The starting design is a nanobody that rests its CDR2 against a helical stretch of a universal stress protein from Bacteroidota, while CDR1, CDR3 and the framework reach nearby loops.

Target: MNYKRILIAIDEESSAENVAKKGLQLGKQLKAEIAVVSVADTTALLSEGGVTPDEMADIIRKDTRESQKKILDNVFRDYEVAQFVEEGKPHESILKVASEWNADILVMGTMARRGLSQVLMGSVSEKVIKNSDIPVFIVTTEE

Starting design: DVQLVESGGGLVQPGGSLRLSCAASESVLYLLRIAWYRQGPGEQRELVAVITSSGNTVYADSVKGRFTISRDNAKNMVYLLMSNLRPEDTAVYYCNRIGYTPWGQGTQVTVSS

Backbone model:
């Protein structure tokens, strides 16, 4: 079975461009369709027991969309990709898009922390791997 | 994890100014979204200001026009400049990544005569 549909999860971290580049490279080698998903996580603004103004939620959504657009313009300039900007918990939203778009592979990064000598599995990637029915290609995000 | 360390708190008179600092305990090249929060005695922690990866800022209504959030990525620092301070601004102030659960110790700001 050929892998034909690759979903790349892009967040707002500094490593997102590298994750996108590696996912594009894989997609080109496989001659696959590519989609990109970013998730506006507004749930953390509500979990503090305080009321988060709608203005703050809107700015998070806007920031998420703008960050994805930068990646699309810089990395996918000459490659057609499907675009998804979701709101909610990141791991749930990523898996939902993967299912609805019939992805064959997920591509995502790990959170790397400077000063630690090892790659740490972030909570989002850990939850995605635990619940994914498809292969997950993990891009390490720092040298 | 990475710890964000708050500093710069203190005792200040009403109408005064104070600048809080938020430093990463390790070199973190990019802090995409950083927020300042505060918690008064017996109160819930409330969001004060946000600075995003795109450089956008947003402020709680209670601090608009008085507080300024800024970042210096070269120094791996985020700042909160507080001006025209009022007694109701008295709180422990925290900086954190939006959505991140572990909290630092915070820095106490006390506004009184």
């Amino acid at each position: 079975m050929n892998y034909k549909r690759i979903l790349i999860a892009i967040d707002e971290e500094s490593s997102a461009e590298n994750v996108a580049k590696k996912g594009l490279q894989l997609g080109k080698q496989l001659k696959a369709e590519i989609a990109v998903v970013s998730v506006a996580d507004t749930t953390a603004l509500l979990s503090e027991g305080g009321v988060t103004p709608d203005e703050m939620a809107d700015i998070i959504r806007k920031d998420t969309r703008e960050s994805q657009k930068k990646i699309l313009d810089n990395v996918f300039r000459d490659y057609e990709v499907a675009q998804f900007v979701e709101e909610g918990k990141p791991h749930e939203s990523i898996l939902k898009v993967a299912s609805e778009w019939n992805a064959d592979i997920l591509v995502m990064g790990t959170m790397a922390r400077r000063g630690l000598s090892q790659v740490l599995m972030g909570s989002v990637s850990e939850k995605v791997i635990k619940n994914s029915d498809i292969p997950v290609f993990i891009v390490t995000t720092e040298e | 994890d990475v710890q964000l360390v708050e500093s710069g708190g203190g005792l200040v008179q009403p109408g005064g100014s104070l600048r809080l600092s938020c430093a990463a305990s390790e070199s973190v090249l990019y802090l995409l979204r950083i927020a300042w929060y505060r918690q008064g005695p017996g109160e819930q922690r409330e969001l004060v200001a946000v600075i995003t990866s795109s450089g956008n800022t947003v402020y709680a209504d209670s601090v608009k026009g008085r507080f300024t959030i800024s970042r210096d990525n070269a120094k791996n620092m985020v700042y909160l400049l507080m001006s025209n301070l009022r007694p109701e601004d008295t709180a422990v102030y925290y900086c954190n990544r939006i959505g991140y659960t572990p909290w630092g110790q915070g820095t106490q700001v006390t506004v009184s005569s």

Numbering runs sequentially along each chain, not by an antibody scheme. Binder Arg33 forms salt bridges with target Glu12 and Asp63, and binder Thr52, Ser53 and Ser54 gather around that same aspartate. Binder Val58 lies against target Glu55, Met56 and Ile59.

All structures and outcomes here come from computational modelling, not measurement. Each candidate adds binder substitutions to the running best and is compared with it.

## Candidate 1

Binder Asn56, in CDR2, lies against target Ile59. What does N56M do?

Prediction: The candidate is expected to bind about as well as the start, which remains the running best. Methionine also reaches target Lys62 and Asp63, but the pose shifts and binder Val58 leaves target Glu55, so gains and losses may cancel.

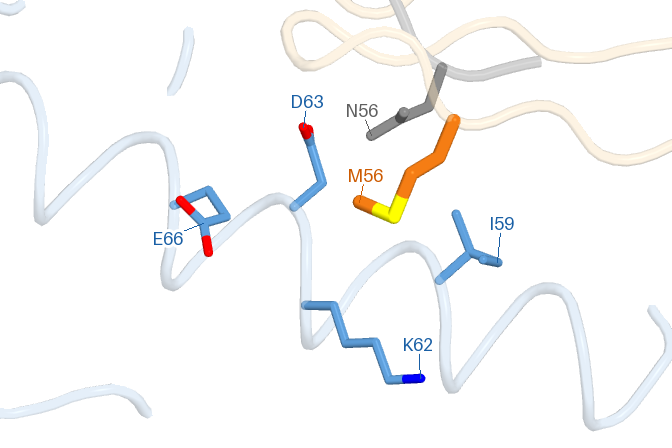
N56M beside target Ile59, Lys62, Asp63 and Glu66, with the old side chain gray, the new one orange and target residues blue. Only one of the repeated predictions is pictured each time, with dashes for its possible hydrogen bonds; the discussion ignores those that don't recur across predictions.

## Candidate 2

In the binder's CDR1, Val28 has no lasting contact, while Arg33 bridges to target Glu12 and Asp63. In CDR2, Val58 touches target Glu55, Met56 and Ile59. How do V28T, R33I and V58L fare together?

Prediction: This candidate is predicted to bind better and becomes the running best. Ile33 gives up the salt bridges, and Thr28 stays clear of the target. In a shifted pose, Leu58 reaches target Val51, and binder Thr52 settles against target Ile59. Better nonpolar packing may outweigh the lost charge pairs, though no substitution can be credited alone.

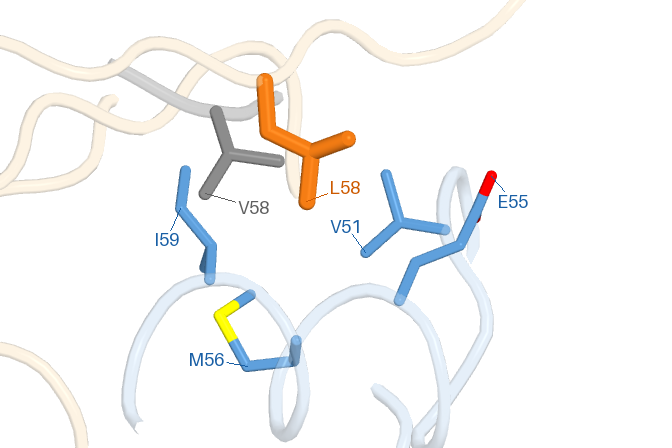
V58L with target Val51, Glu55, Met56 and Ile59.

## Candidate 3

Binder Thr52 sits against target Ile59 and hydrogen-bonds to Asp63, while binder Tyr59 grazes target Val51. What follows from T52Y and Y59D in CDR2?

Prediction: The pair is predicted to bind far worse, and no reliable pose emerges. Tyrosine may be too large for threonine's place, but the aspartate could also contribute.

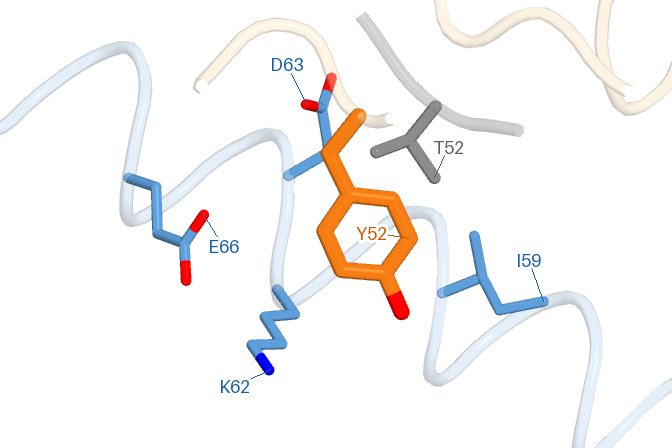
T52Y with target Ile59, Lys62, Asp63 and Glu66.

## Candidate 4

What if T52F alone replaces that threonine, which touches target Ile59 and Asp63?

Prediction: Again the design is predicted to bind far more weakly, with no trustworthy placement. A ring here is enough to cause the drop, probably by crowding the helix and removing the hydrogen bond to target Asp63.

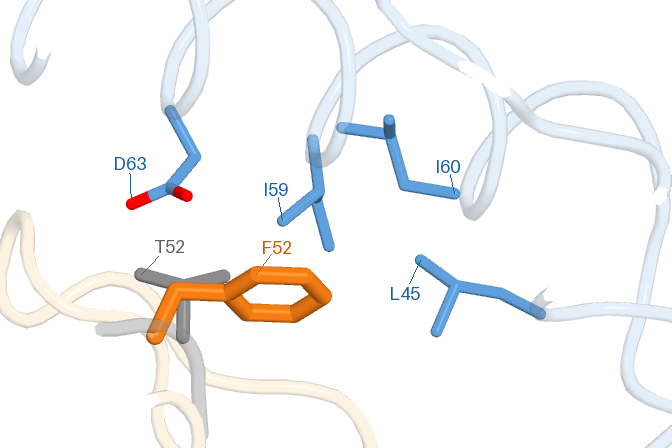
T52F with target Leu45, Ile59, Ile60 and Asp63.

## Candidate 5

Binder Asn56 now touches target Ile59 and Lys62 and hydrogen-bonds to Glu66. How does N56D compare?

Prediction: It is predicted to bind worse. Aspartate gains a salt bridge with target Lys62, but the Glu66 bond goes, and binder Thr52 and Ser54 each lose a hydrogen bond to target Asp63. A negative charge probably sits poorly near these acidic residues.

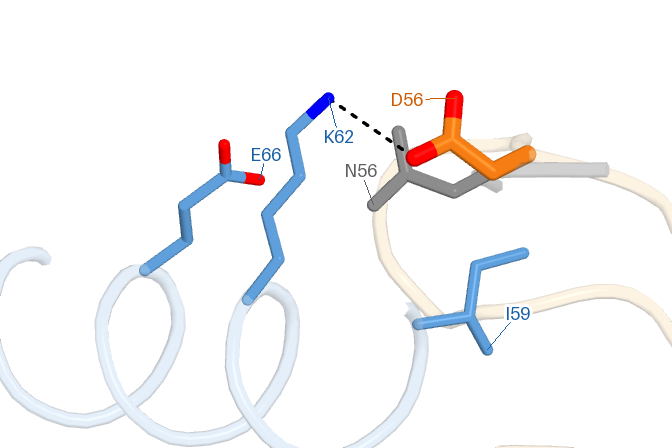
N56D with target Ile59, Lys62 and Glu66.

## Candidate 6

Binder Tyr30, in CDR1, rests on target Ser14, and binder Leu58 covers target Val51, Glu55 and Ile59. What comes of Y30W with L58F?

Prediction: The modelled design binds far more weakly and has no dependable pose. Both side chains grow, so crowding is plausible, but either could be responsible.

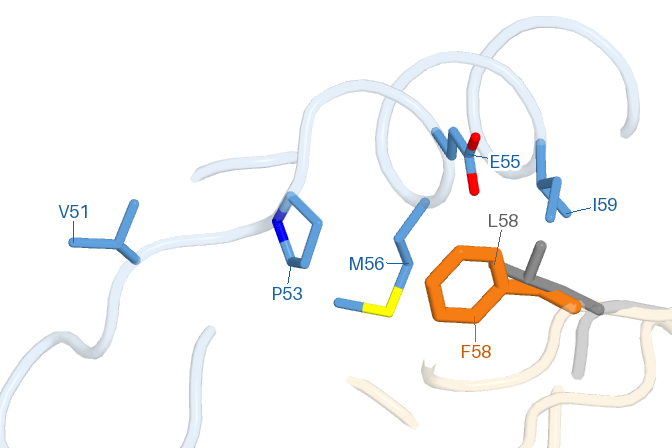
L58F with target Val51, Pro53, Glu55, Met56 and Ile59.

## Candidate 7

Binder Ser53 hydrogen-bonds to target Asp63, and binder Asn56 to target Glu66. Binder Gly99, in CDR3, makes no regular contact. What do S53R, N56V and G99D do?

Prediction: Together they are predicted to bind worse, and the pose is uncertain. Arginine might suit an acidic surface yet be too long for serine's place, although the three effects cannot be separated.

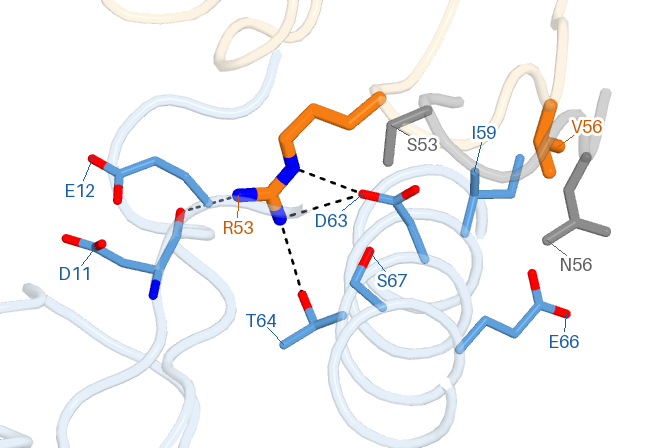
S53R and N56V with target Asp11, Glu12, Ile59, Asp63, Thr64, Glu66 and Ser67.

## Candidate 8

Binder Asn56 still meets target Ile59, Lys62 and Glu66. What is the effect of N56L?

Prediction: The leucine version is predicted to bind more tightly and takes over as the running best. It gives up the Glu66 hydrogen bond but stays against target Ile59 and Lys62, whose hydrocarbon portions probably suit it. Methionine made no difference in the starting design, so shape or context may matter too.

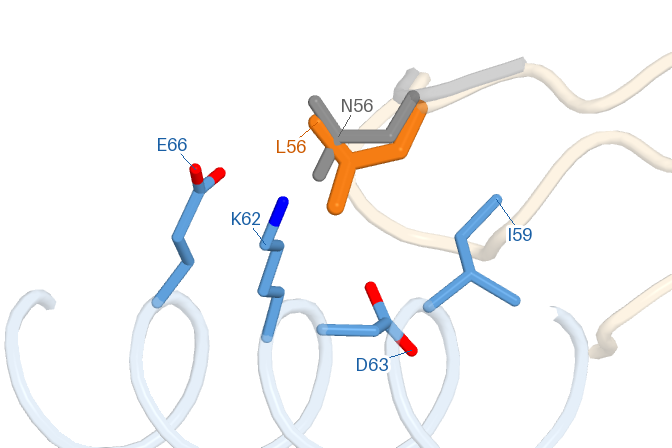
N56L with target Ile59, Lys62, Asp63 and Glu66.

## Candidate 9

Binder Leu31, in CDR1, touches target Glu13 and Ser14. Binder Ser54 hydrogen-bonds to target Asp63 and Glu66, and binder Leu58 lies across target Val51, Glu55, Met56 and Ile59. How do L31P, S54K and L58V fare?

Prediction: This set is predicted to bind far worse, with no convincing pose. Proline may distort CDR1, lysine removes a bonding hydroxyl, and valine has less reach. Any of these could matter.

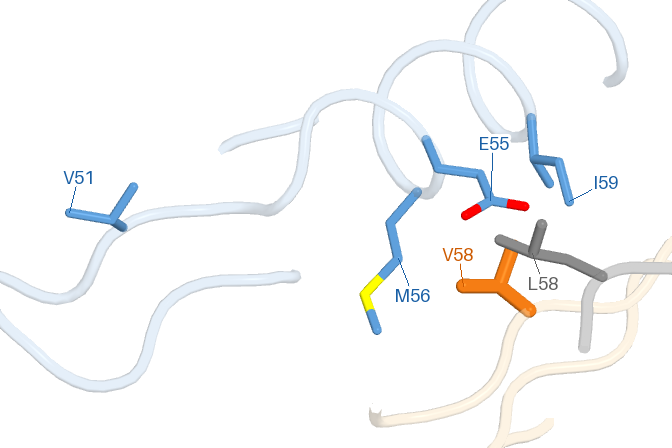
L58V with target Val51, Glu55, Met56 and Ile59.

## Candidate 10

Binder Tyr30 now only brushes target Ser14, and binder Thr57 brushes target Ile59. Binder Leu58 covers the patch from target Val51 to Ile59. What about Y30R, T57V and L58F?

Prediction: The candidate is predicted to bind more weakly. Arg30 hydrogen-bonds to target Ser14, but the pose moves, Val57 loses touch and Phe58 keeps only target Ile59. Binder Thr52 and Leu56 both slip off that isoleucine, perhaps because the ring displaces CDR2.

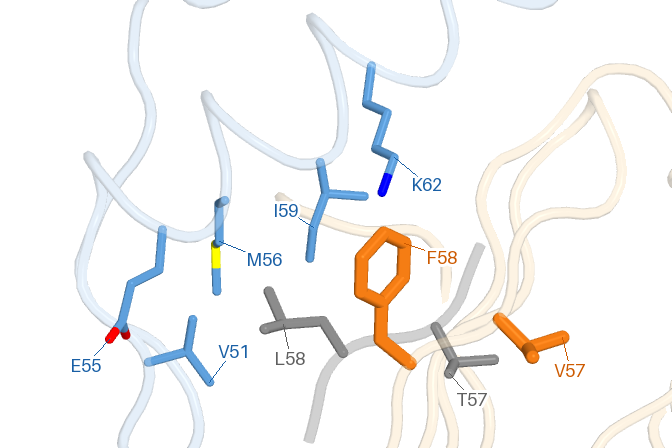
L58F and T57V with target Val51, Glu55, Met56, Ile59 and Lys62.

## Candidate 11

In the binder's CDR1, Leu31 rests on target Glu13 and Ser14, while Ile33 makes glancing contact with target Ile60 and Asp63. What happens with L31G and I33R?

Prediction: The pair is predicted to bind better, making this the running best. The restored Arg33 bridges to target Glu12 and Asp63, hydrogen-bonds to Thr64 and lies against Ile60. Gly31 hardly touches the target, but binder Leu32 now meets target Glu13. Charge pairing probably helps, and glycine may let the loop settle, though neither is tested alone.

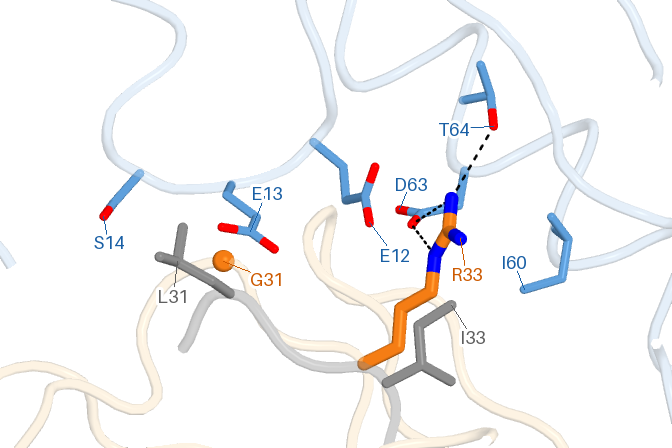
I33R and L31G with target Glu12, Glu13, Ser14, Ile60, Asp63 and Thr64.

## Candidate 12

Binder Leu32, in CDR1, sits against target Glu13. How does L32F affect binding?

Prediction: The design is predicted to bind worse. Phenylalanine keeps the contact, but binder Arg97 in CDR3 loses its salt bridge to the same glutamate, suggesting that the ring disturbs their pairing.

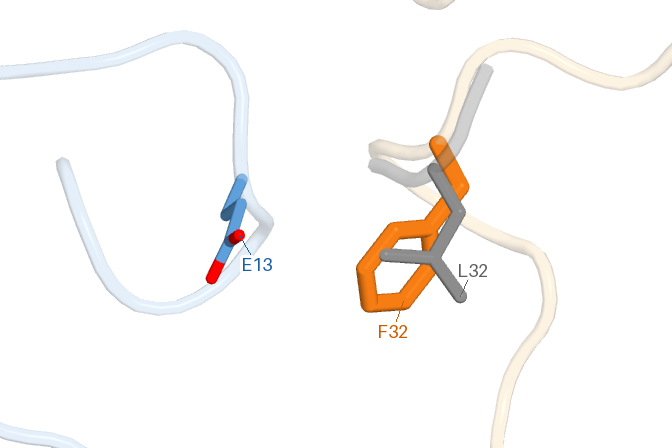
L32F with target Glu13.

## Candidate 13

Binder Thr28 skims target Ser14, and binder Leu58 touches target Val51, Glu55 and Ile59. What do T28I and L58R bring?

Prediction: With both, the binder is predicted to bind far more weakly. Ile28 only grazes target Arg113. Arg58 forms a salt bridge with target Asp58, but leaves Val51 and Glu55 and approaches the positive Lys62. Lost packing and repulsion may outweigh the bridge, though Ile28 could share the blame.

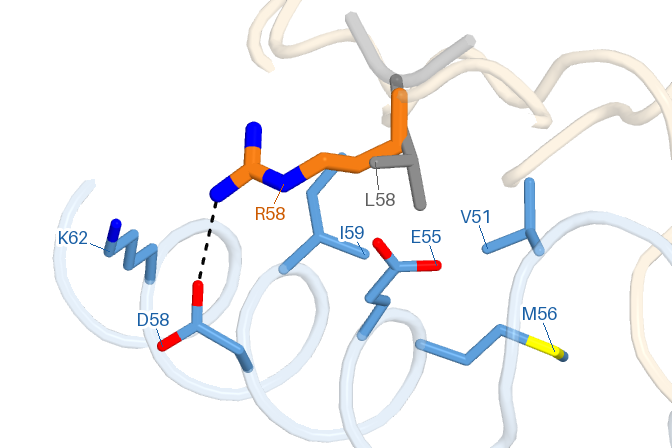
L58R with target Val51, Glu55, Met56, Asp58, Ile59 and Lys62.

## Candidate 14

What if L58Q alone replaces the leucine lying on target Val51, Glu55 and Ile59?

Prediction: It is predicted to bind far worse. Glutamine touches target Glu55, Met56 and Ile59 but not Val51. In the framework, binder Leu47 also loses target Val51 and its backbone hydrogen bond to Gly49. Leucine's nonpolar tip probably helps hold this target loop against the binder.

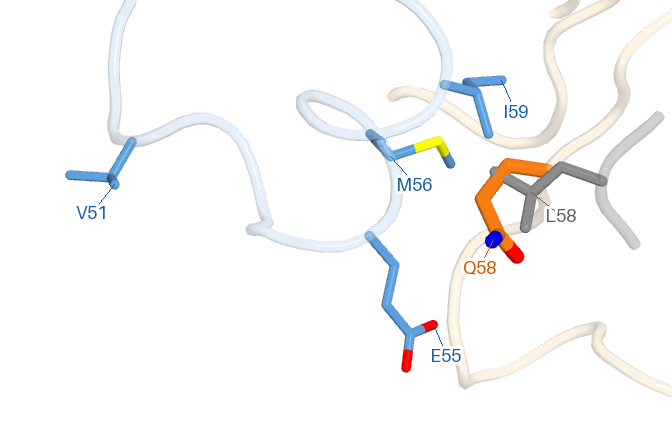
L58Q with target Val51, Glu55, Met56 and Ile59.

## Candidate 15

Binder Thr28 and Gly31 lightly touch the target loop around Ser14, and binder Thr52 meets target Ile59 and Asp63. How do T28S, G31Y and T52W fare?

Prediction: This candidate is predicted to bind far more weakly, and its placement is unreliable. That fits the other rings tried at binder position 52, although Tyr31 could also crowd the interface.

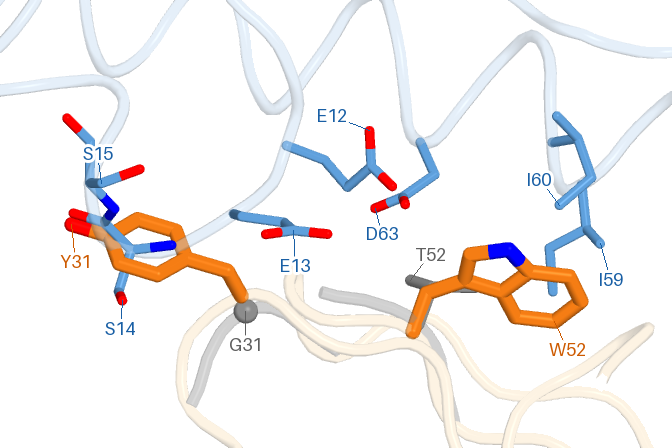
G31Y and T52W, laid onto the earlier design's pose, with target Glu12, Glu13, Ser14, Ser15, Ile59, Ile60 and Asp63.

## What the target wants

The best design overall is candidate 11, which carries V28T, L31G, N56L and V58L, with Arg33 restored. It is predicted to bind far better than the start, and its modelled interface is moderately confident.

Final design: DVQLVESGGGLVQPGGSLRLSCAASESTLYGLRIAWYRQGPGEQRELVAVITSSGLTLYADSVKGRFTISRDNAKNMVYLLMSNLRPEDTAVYYCNRIGYTPWGQGTQVTVSS

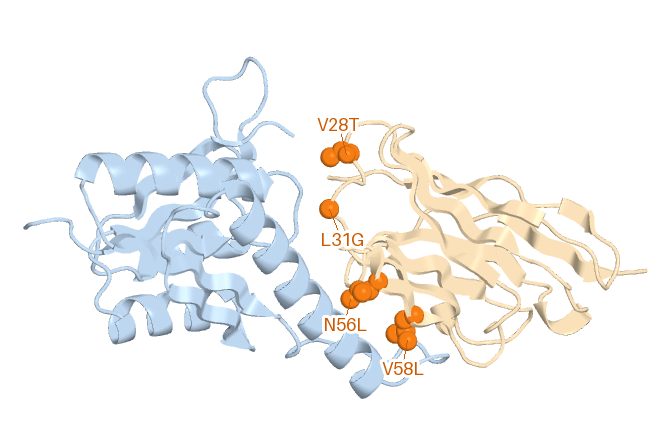
The final complex, with the target pale blue, the binder pale orange and side chains that differ from the start as orange spheres.

The predictions favor a binder that pairs the target's acidic residues while covering the nonpolar patch beside them. Binder Arg33 and Arg97 supply positive charge for target Glu12, Asp63 and Glu13, with leucine preferred over phenylalanine at binder position 32. Small hydroxyl side chains at binder positions 52 to 54 surround target Asp63. Leucines at binder positions 56 and 58 cover target Ile59, and the latter reaches Val51, beside the backbone hydrogen bond between binder Leu47 and target Gly49.

The predictions argue against aromatic rings at binder position 52, aspartate at 56 and glutamine at 58. Phenylalanine and arginine at 58 also look unfavorable, though they appear only alongside other substitutions. A new salt bridge seems a poor trade when it costs the packing or hydrogen bonds around it.